# Fitting a nanobody to a site that mixes oily and charged residues

How can one binder suit a surface where nonpolar side chains lie beside acidic and basic ones? Burying the nonpolar groups is favorable, but covering a charge strips away water that a polar partner must replace. This is the problem posed by a site of strands and loops on a DUF3617 domain-containing protein from Sulfitobacter.

The target sequence, possibly one domain of the protein: MRALWVLILLPSFALAGPYDGRYRPDVDVSADWDCTTIGQDGGAIAIANGAFFGVESRCALQNETAVRDMDATLFDLVCSGEGEAWQRRVMVMKTQSGIAMIENGGTVMRLRRCE

The starting nanobody: EVQLVESGGGLVQAGGSLRLSCAASGFTSSSSTMGWYRQAPGKQRVVVASIYGSRFTYYSNSVKGRFTISRDNAKNTVYLQMNSLKPEDTAVYYCAKRYGFFWELNEENVDYWGQGTQVTVSS

Modelled complex:
């Protein structure tokens, strides 16, 4: 009897990352975002499948470093959108209502989870 | 390669209005944050307003309700409508661009600056 090495191709269900979800800016003026239309102004910002989706933009999340003893991770954002390309390194931190993104120089952007 | 050119500054009486324009060359898109800083003589340059996408706007407390930022992506142009102008609004106004989605502009994270346009509000 030949032992068949069955290569089990598990479905590529990327495990949901700790920051996966749909978000809107955590400010009153974004209360009318639909939380459905990813990547559009007035729709949703999203993290899914190893990527950050901004307005008309997409960033691969790369080179992650977990922050010891904090619910936070450093990422390189490798981004493109509307004919432009850029990179930033940010910290993404879980908050009670969503996430905070912190960049070098101390700017903090807060995003509220759509659900 | 990206260049920002401001226009629309000038002398105006208190209570009047001005509209600043910032024409961008190169590529400028809604995937970046654009905005306006101002610098009064002897003061630090401070943020006035910014826009990310077409609708997400930020205003400093000193200009809320009087100034409106908008953008026309087809023309690669950002506007600052300044109403109810006060002598305290006298400054050089700078257009600024940064890549990414941070709508709060930190001066250290601005990627491109314009040359500035003078706004003078007389009493």
């Amino acid at each position: 009897m030949r032992a068949l090495w069955v290569l089990i191709l598990l479905p590529s269900f990327a495990l949901a990352g700790p920051y996966d979800g749909r978000y809107r800016p955590d400010v009153d003026v974004s209360a009318d975002w639909d939380c459905t239309t990813i990547g559009q102004d007035g729709g949703a910002i999203a993290i899914a499948n190893g990527a950050f989706f901004g307005v008309e933009s997409r960033c691969a999340l790369q080179n992650e470093t977990a922050v010891r003893d904090m619910d936070a991770t450093l990422f390189d954002l490798v981004c493109s959108g509307e004919g432009e390309a850029w990179q930033r390194r940010v910290m993404v931190m879980k908050t009670q209502s969503g996430i905070a993104m912190i960049e070098n120089g101390g700017t903090v952007m807060r995003l509220r989870r759509c659900e | 390669e990206v260049q920002l050119v401001e226009s629309g500054g000038g002398l105006v009486q208190a209570g009047g209005s001005l509209r600043l324009s910032c024409a961008a060359s190169g590529f400028t898109s809604s995937s970046s944050t654009m905005g306006w800083y101002r610098q009064a003589p002897g003061k630090q340059r401070v943020v006035v307003a910014s826009i990310y996408g077409s609708r997400f706007t930020y205003y400093s407390n000193s200009v809320k309700g009087r100034f409106t930022i908008s953008r026309d992506n087809a023309k690669n142009t950002v506007y600052l409508q300044m109403n109810s102008l006060k002598p305290e609004d006298t400054a050089v106004y700078y257009c600024a661009k940064r890549y990414g989605f941070f709508w709060e502009l930190n001066e250290e994270n601005v990627d491109y600056w314009g040359q500035g346009t003078q706004v003078t509000v007389s009493s």

All structures and binding effects here are computed, so experiments might tell a different story. Numbering is sequential along each chain and follows no antibody scheme. Substitutions are always in the binder, whose binding loops are CDR1, CDR2 and CDR3. Each variant is made from and compared with the reference, the best design so far.

## 1. What does Y99H, a smaller ring in CDR3, do?

Predicted binding is about the same, so the starting design remains the reference. Like tyrosine, histidine rests against target E84 and W86. It adds a hydrogen bond to E84, while the backbone of binder S30 loses one to target E82, and these changes may cancel.

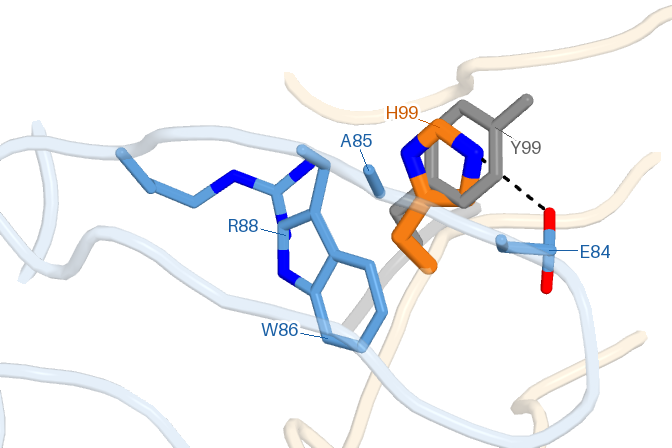
Y99H beside target E84, W86 and R88, with the old side chain gray, the new one orange and target residues blue. Dashes in these pictures mark polar contacts in a single prediction; the text counts only contacts that most of the models share.

## 2. What happens when N106G removes a CDR3 side chain?

The substitution is predicted to impair binding greatly. The asparagine hydrogen-bonds to target T107 and the backbone of target G105, whereas the variant cannot be placed reliably on the target. Losing those bonds and making the loop more flexible could both contribute.

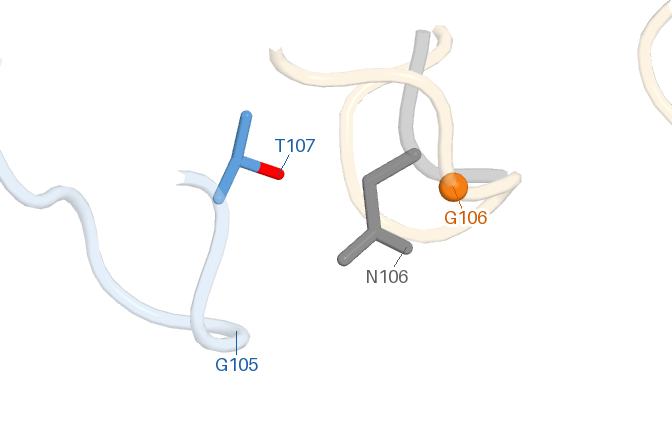
N106G, overlaid on the reference pose, near target G105 and T107.

## 3. How does D111Y, an acid-to-aromatic swap in CDR3, fare?

It is predicted to impair binding. Aspartate forms a salt bridge with target R88, but tyrosine only grazes target W86, apparently a poor exchange for a charge pair. The backbone of binder S54 also loses its hydrogen bond to target D41.

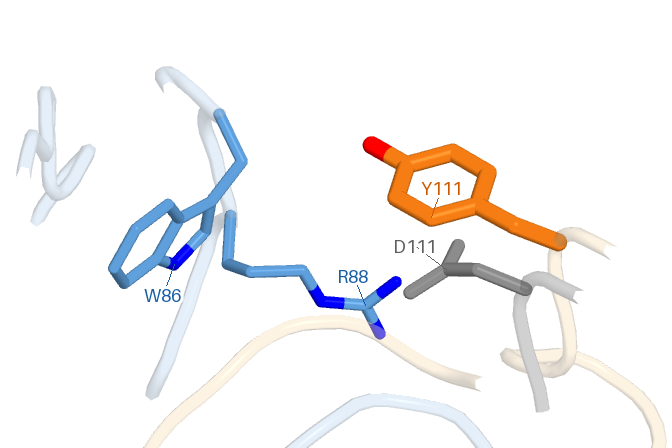
D111Y with target W86 and R88.

## 4. What comes of lengthening a CDR1 side chain with S29M?

This too is predicted to impair binding. Serine sits against target E82 and hydrogen-bonds to it, while methionine finds no lasting partner. The backbone bond from neighboring binder S30 to E82 also disappears, suggesting that a long nonpolar chain fits badly beside this acidic loop.

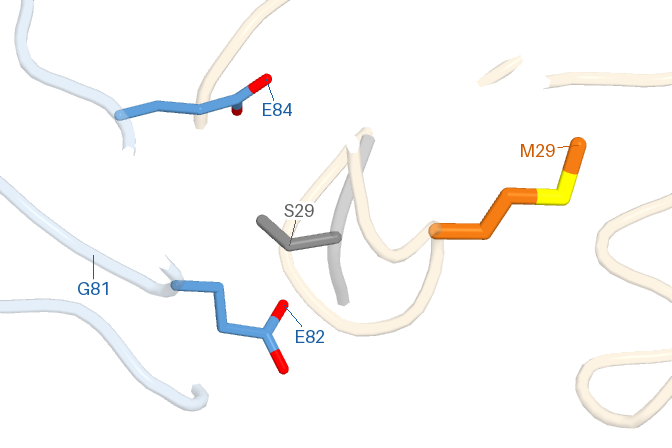
S29M near target G81, E82 and E84.

## 5. What if R55S+R98S replaces arginines in CDR2 and CDR3?

The pair is predicted to improve binding, and this variant becomes the reference. Binder R55 gives up a salt bridge with target D32, leaving a serine that brushes target W33 and D41. Binder R98 gives up a salt bridge with target E103, but its positive charge also no longer sits close to target R88, which the serine only skims. Binder F102 gains contact with target I102.

Relief of charge repulsion may outweigh the lost bridges, although neither substitution is tested alone.

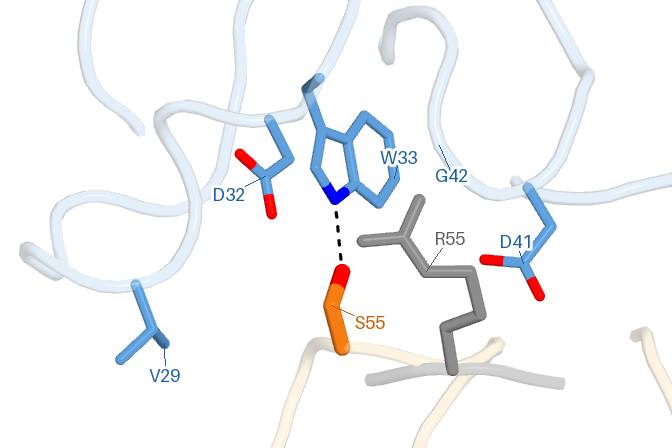
R55S with target D32, W33 and D41.

## 6. How does S30R+Y99W, adding bulk to CDR1 and CDR3, compare?

Binding is predicted to stay roughly level, and the pair is not kept. Arginine preserves the backbone hydrogen bond to target E82 but trades serine's side-chain bond for contact with target E56. Tryptophan still lies against target E84 and W86, without the hydrogen bond to E84 that tyrosine makes in this reference. Binder N106 gains a bond to target T107, so gains plausibly balance losses.

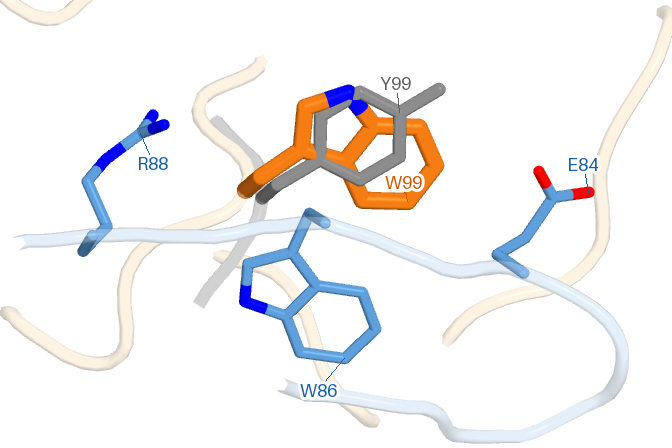
Y99W beside target E84, W86 and R88.

## 7. What does a CDR3 tyrosine bring in E104Y?

The change is predicted to impair binding. Glutamate lies against target T107, whereas tyrosine makes only glancing contact with T107 and V108. Binder F102 also loses touch with target I102, hinting that the ring disturbs how the loop settles.

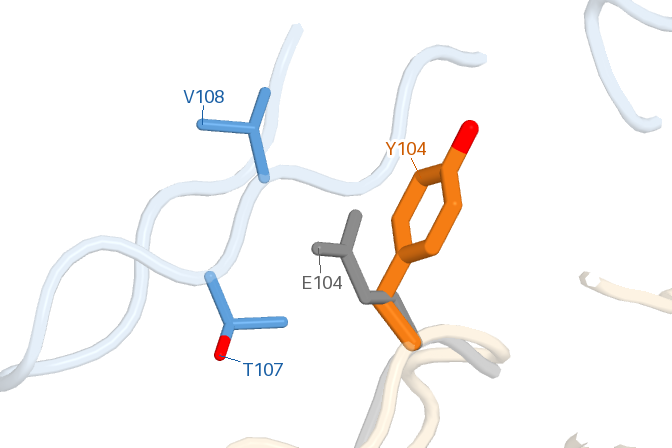
E104Y next to target T107 and V108.

## 8. What follows when T28I makes a CDR1 position nonpolar?

Little changes in predicted binding, and threonine stays. Isoleucine gives up threonine's contact with target E82, and binder S31 loses a hydrogen bond to that residue. Binder S29 comes to rest against E82 instead, which may compensate.

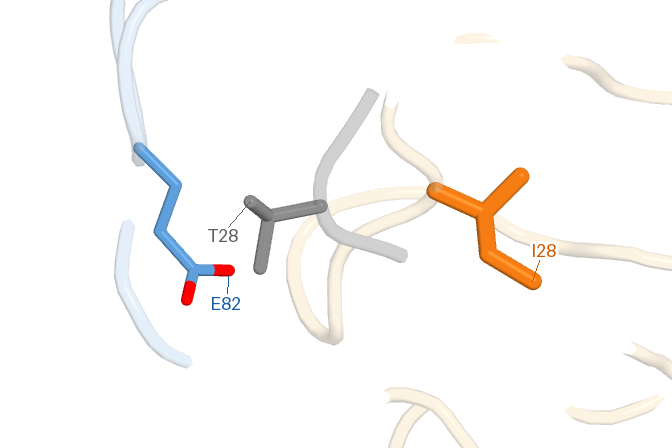
T28I with target E82.

## 9. How does CDR3 respond to E108Y?

This variant is predicted to impair binding severely. The glutamate has only a faint contact with target G105, yet with tyrosine no dependable bound arrangement emerges. The contacts do not explain so large an effect.

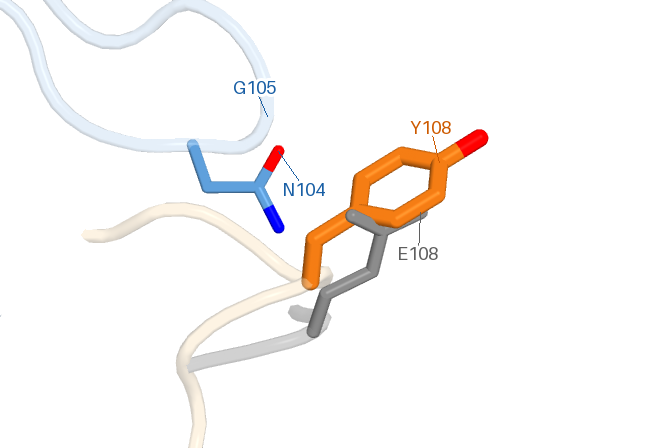
E108Y near target N104 and G105.

## 10. What is the effect of S29N+Y52M in CDR1 and CDR2?

Predicted binding is essentially unchanged, and the reference stands. Position 29 is marginal in this reference and remains so as asparagine. Methionine loses tyrosine's contact with target V55 and its hydrogen bond to that residue's backbone.

Binder T28 and S30 lose interactions with target E82, as does binder S54 with target D41. New hydrogen bonds from binder N106 and E108 to target N104 may offset these losses.

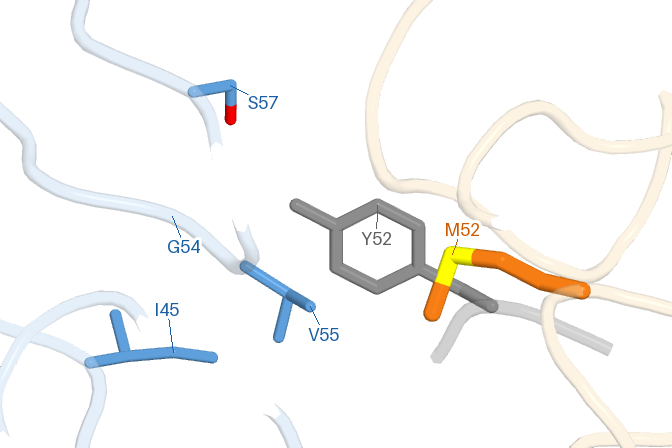
Y52M beside target G54, V55 and S57.

## 11. What if F27N+F101Y adds polarity to CDR1 and CDR3?

Together they are predicted to impair binding. Binder F27 leans on target E84, which asparagine scarcely reaches. Tyrosine at 101 keeps phenylalanine's nonpolar neighbors, target F52, L77, M101 and M109, while binder F102 loses contact with target I102. The cost could come from lost packing, from a hydroxyl in oily surroundings, or from both.

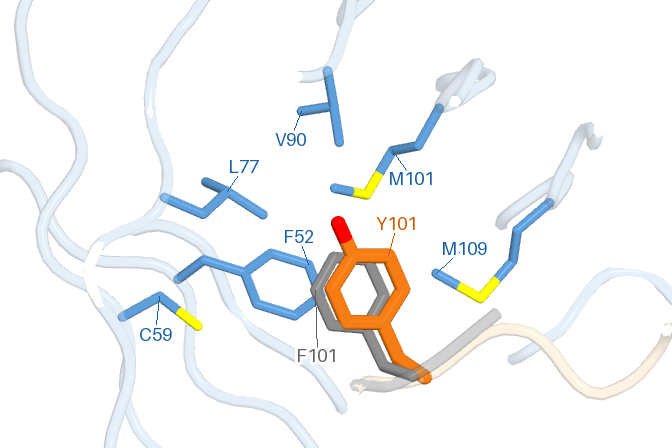
F101Y among target F52, L77, M101 and M109.

## 12. Where does F101G+D111R in CDR3 lead?

The combination is predicted to impair binding. Glycine leaves the nonpolar patch that F101 covers and only brushes target W86. Arginine at 111 forfeits the salt bridge to target R88 and finds no steady partner.

The binder shifts: its F102 meets target R88, while its T28, S31 and Y99 lose interactions with target E82 or E84. Either substitution could be responsible.

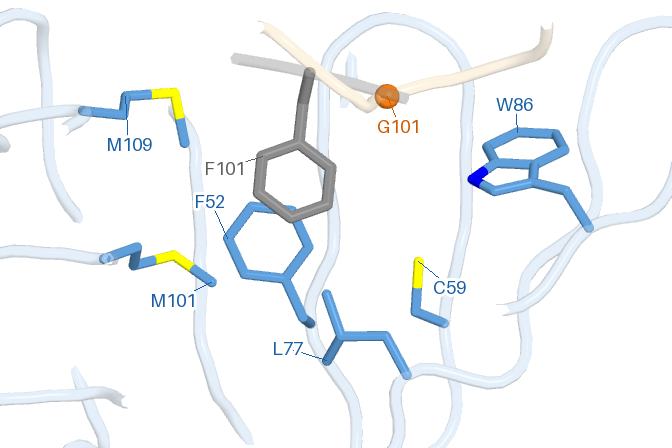
F101G with target F52, L77, W86, M101 and M109.

## 13. What do the new CDR2 and CDR3 charges of S55D+Y99R do?

They are predicted to impair binding sharply, and the variant has no trustworthy placement. In the reference, binder S55 lies near target W33 and D41, while binder Y99 hydrogen-bonds to target E84 and rests against target W86. Aspartate might be repelled by D41, and arginine lacks the aromatic ring shared by the tolerated residues at 99. The pair cannot separate these explanations.

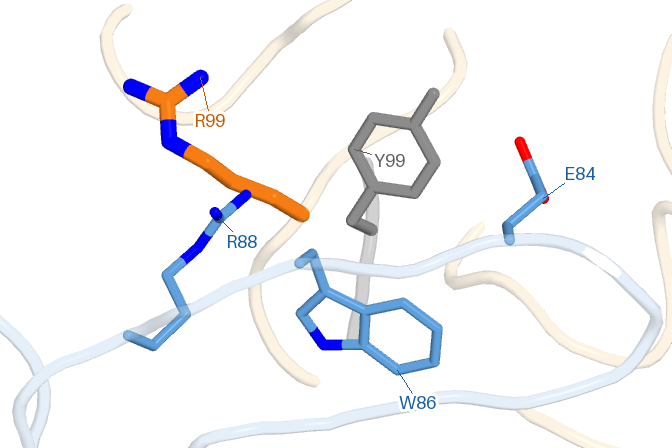
Y99R, overlaid on the reference pose, near target E84, W86 and R88.

## 14. What happens when G100S adds a small side chain to CDR3?

The prediction is about even, so glycine is retained. Where glycine skims target W86, serine hydrogen-bonds to target E103. Further bonds join the backbone of binder Y99 to W86 and binder N106 to target T107. New hydrogen bonds may yield little because they replace bonds to water.

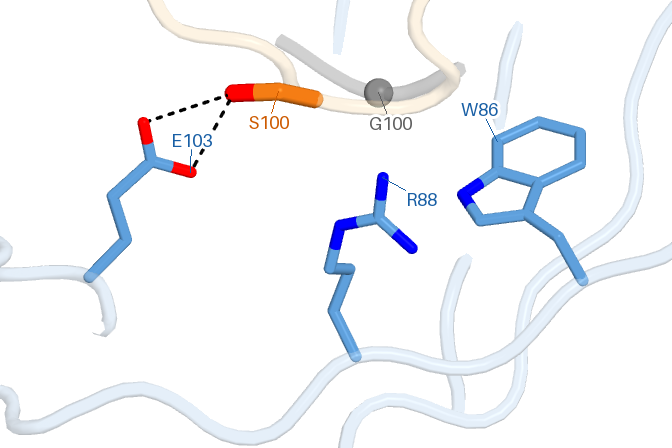
G100S beside target W86, R88 and E103.

## 15. How does K97G at the base of CDR3 turn out?

Removing the lysine is predicted to impair binding. Its salt bridge with target E84 vanishes, glycine offers no stable contact in return, and binder S31 loses its backbone bond to target E82. A positive charge seems to suit this acidic stretch.

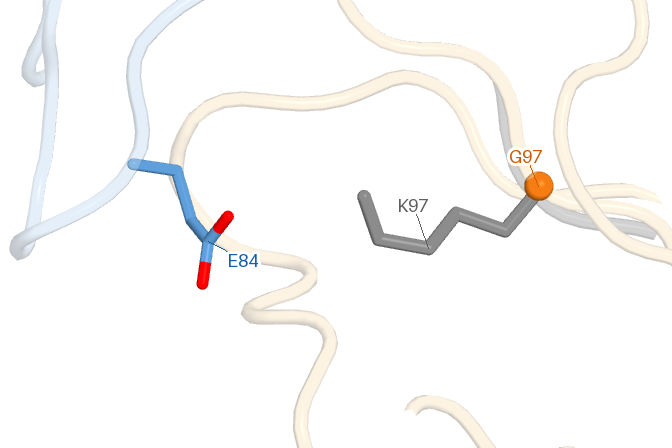
K97G with target E84.

## 16. What results when F56M swaps a CDR2 ring for a flexible chain?

The substitution is predicted to improve binding greatly and joins R55S+R98S in the new reference. Phenylalanine contacts target P25 and W33 in the previous reference, and methionine keeps these while also reaching target V27 and V29. Its flexible nonpolar chain probably follows this uneven surface better than a rigid ring can. Binder N106 also gains a hydrogen bond to target T107.

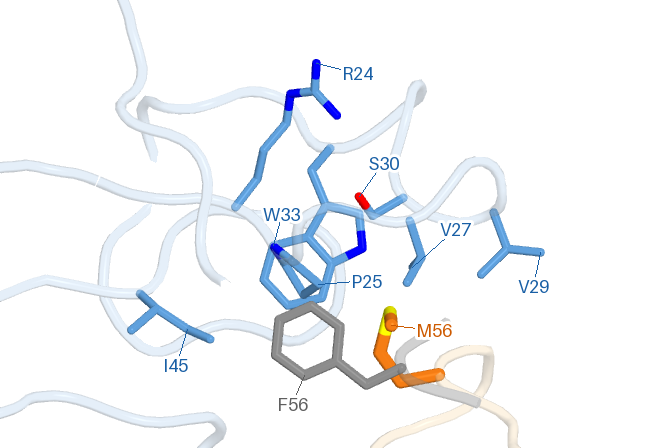
F56M among target P25, V27, V29 and W33.

## 17. How does E104Y behave in the updated reference?

Here it is predicted to impair binding by a large margin. Glutamate's packing against target T107 again dwindles to a light touch. Binder W103 loses contact with target L111, and binder N109 loses its backbone hydrogen bond to target R88. Both tests of E104Y suggest that the glutamate helps position the surrounding CDR3.

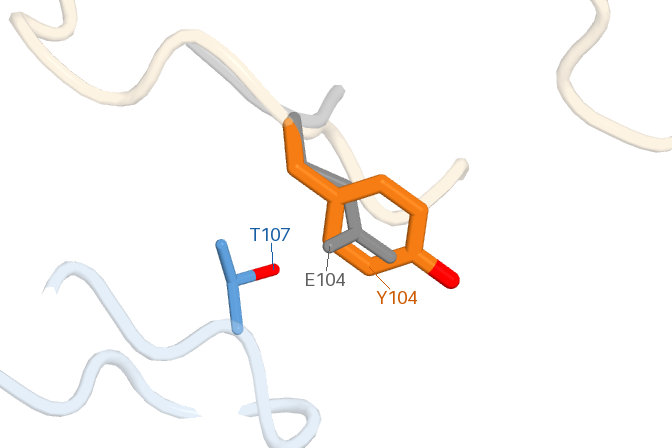
E104Y next to target T107.

## What does this target want from a binder?

The best design overall carries R55S+F56M+R98S. It is predicted to bind far better than the start, with a confidently modelled interface.

Its sequence: EVQLVESGGGLVQAGGSLRLSCAASGFTSSSSTMGWYRQAPGKQRVVVASIYGSSMTYYSNSVKGRFTISRDNAKNTVYLQMNSLKPEDTAVYYCAKSYGFFWELNEENVDYWGQGTQVTVSS

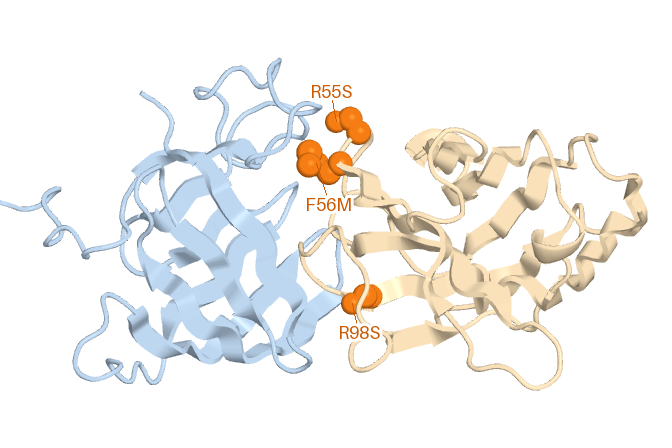
The final complex, with the target pale blue, the binder pale orange and the side chains of R55S+F56M+R98S as orange spheres.

The predictions favor a nonpolar core. Binder F101, F102 and W103 cover the target's strands around F52, L77, M101, M109 and L111, while methionine at binder position 56 fits the patch at target P25, V27, V29 and W33. Binder position 99 accepts tyrosine or histidine against target W86, and also tryptophan when paired with S30R.

Around that core, they favor matched charges and hydrogen bonds: binder K97 with target E84, binder D111 with target R88, binder N106 and N109 with target E103, N104 and T107, and small polar CDR1 residues near target E82. Serines at binder positions 55 and 98 are favored over arginines as a pair.

They disfavor breaking the salt bridges of binder K97 and D111, and placing glycine at 106, methionine at 29 or tyrosine at 104 or 108. Variants that replace binder F101 or carry S55D+Y99R are also predicted to bind worse, though that evidence comes only from paired substitutions.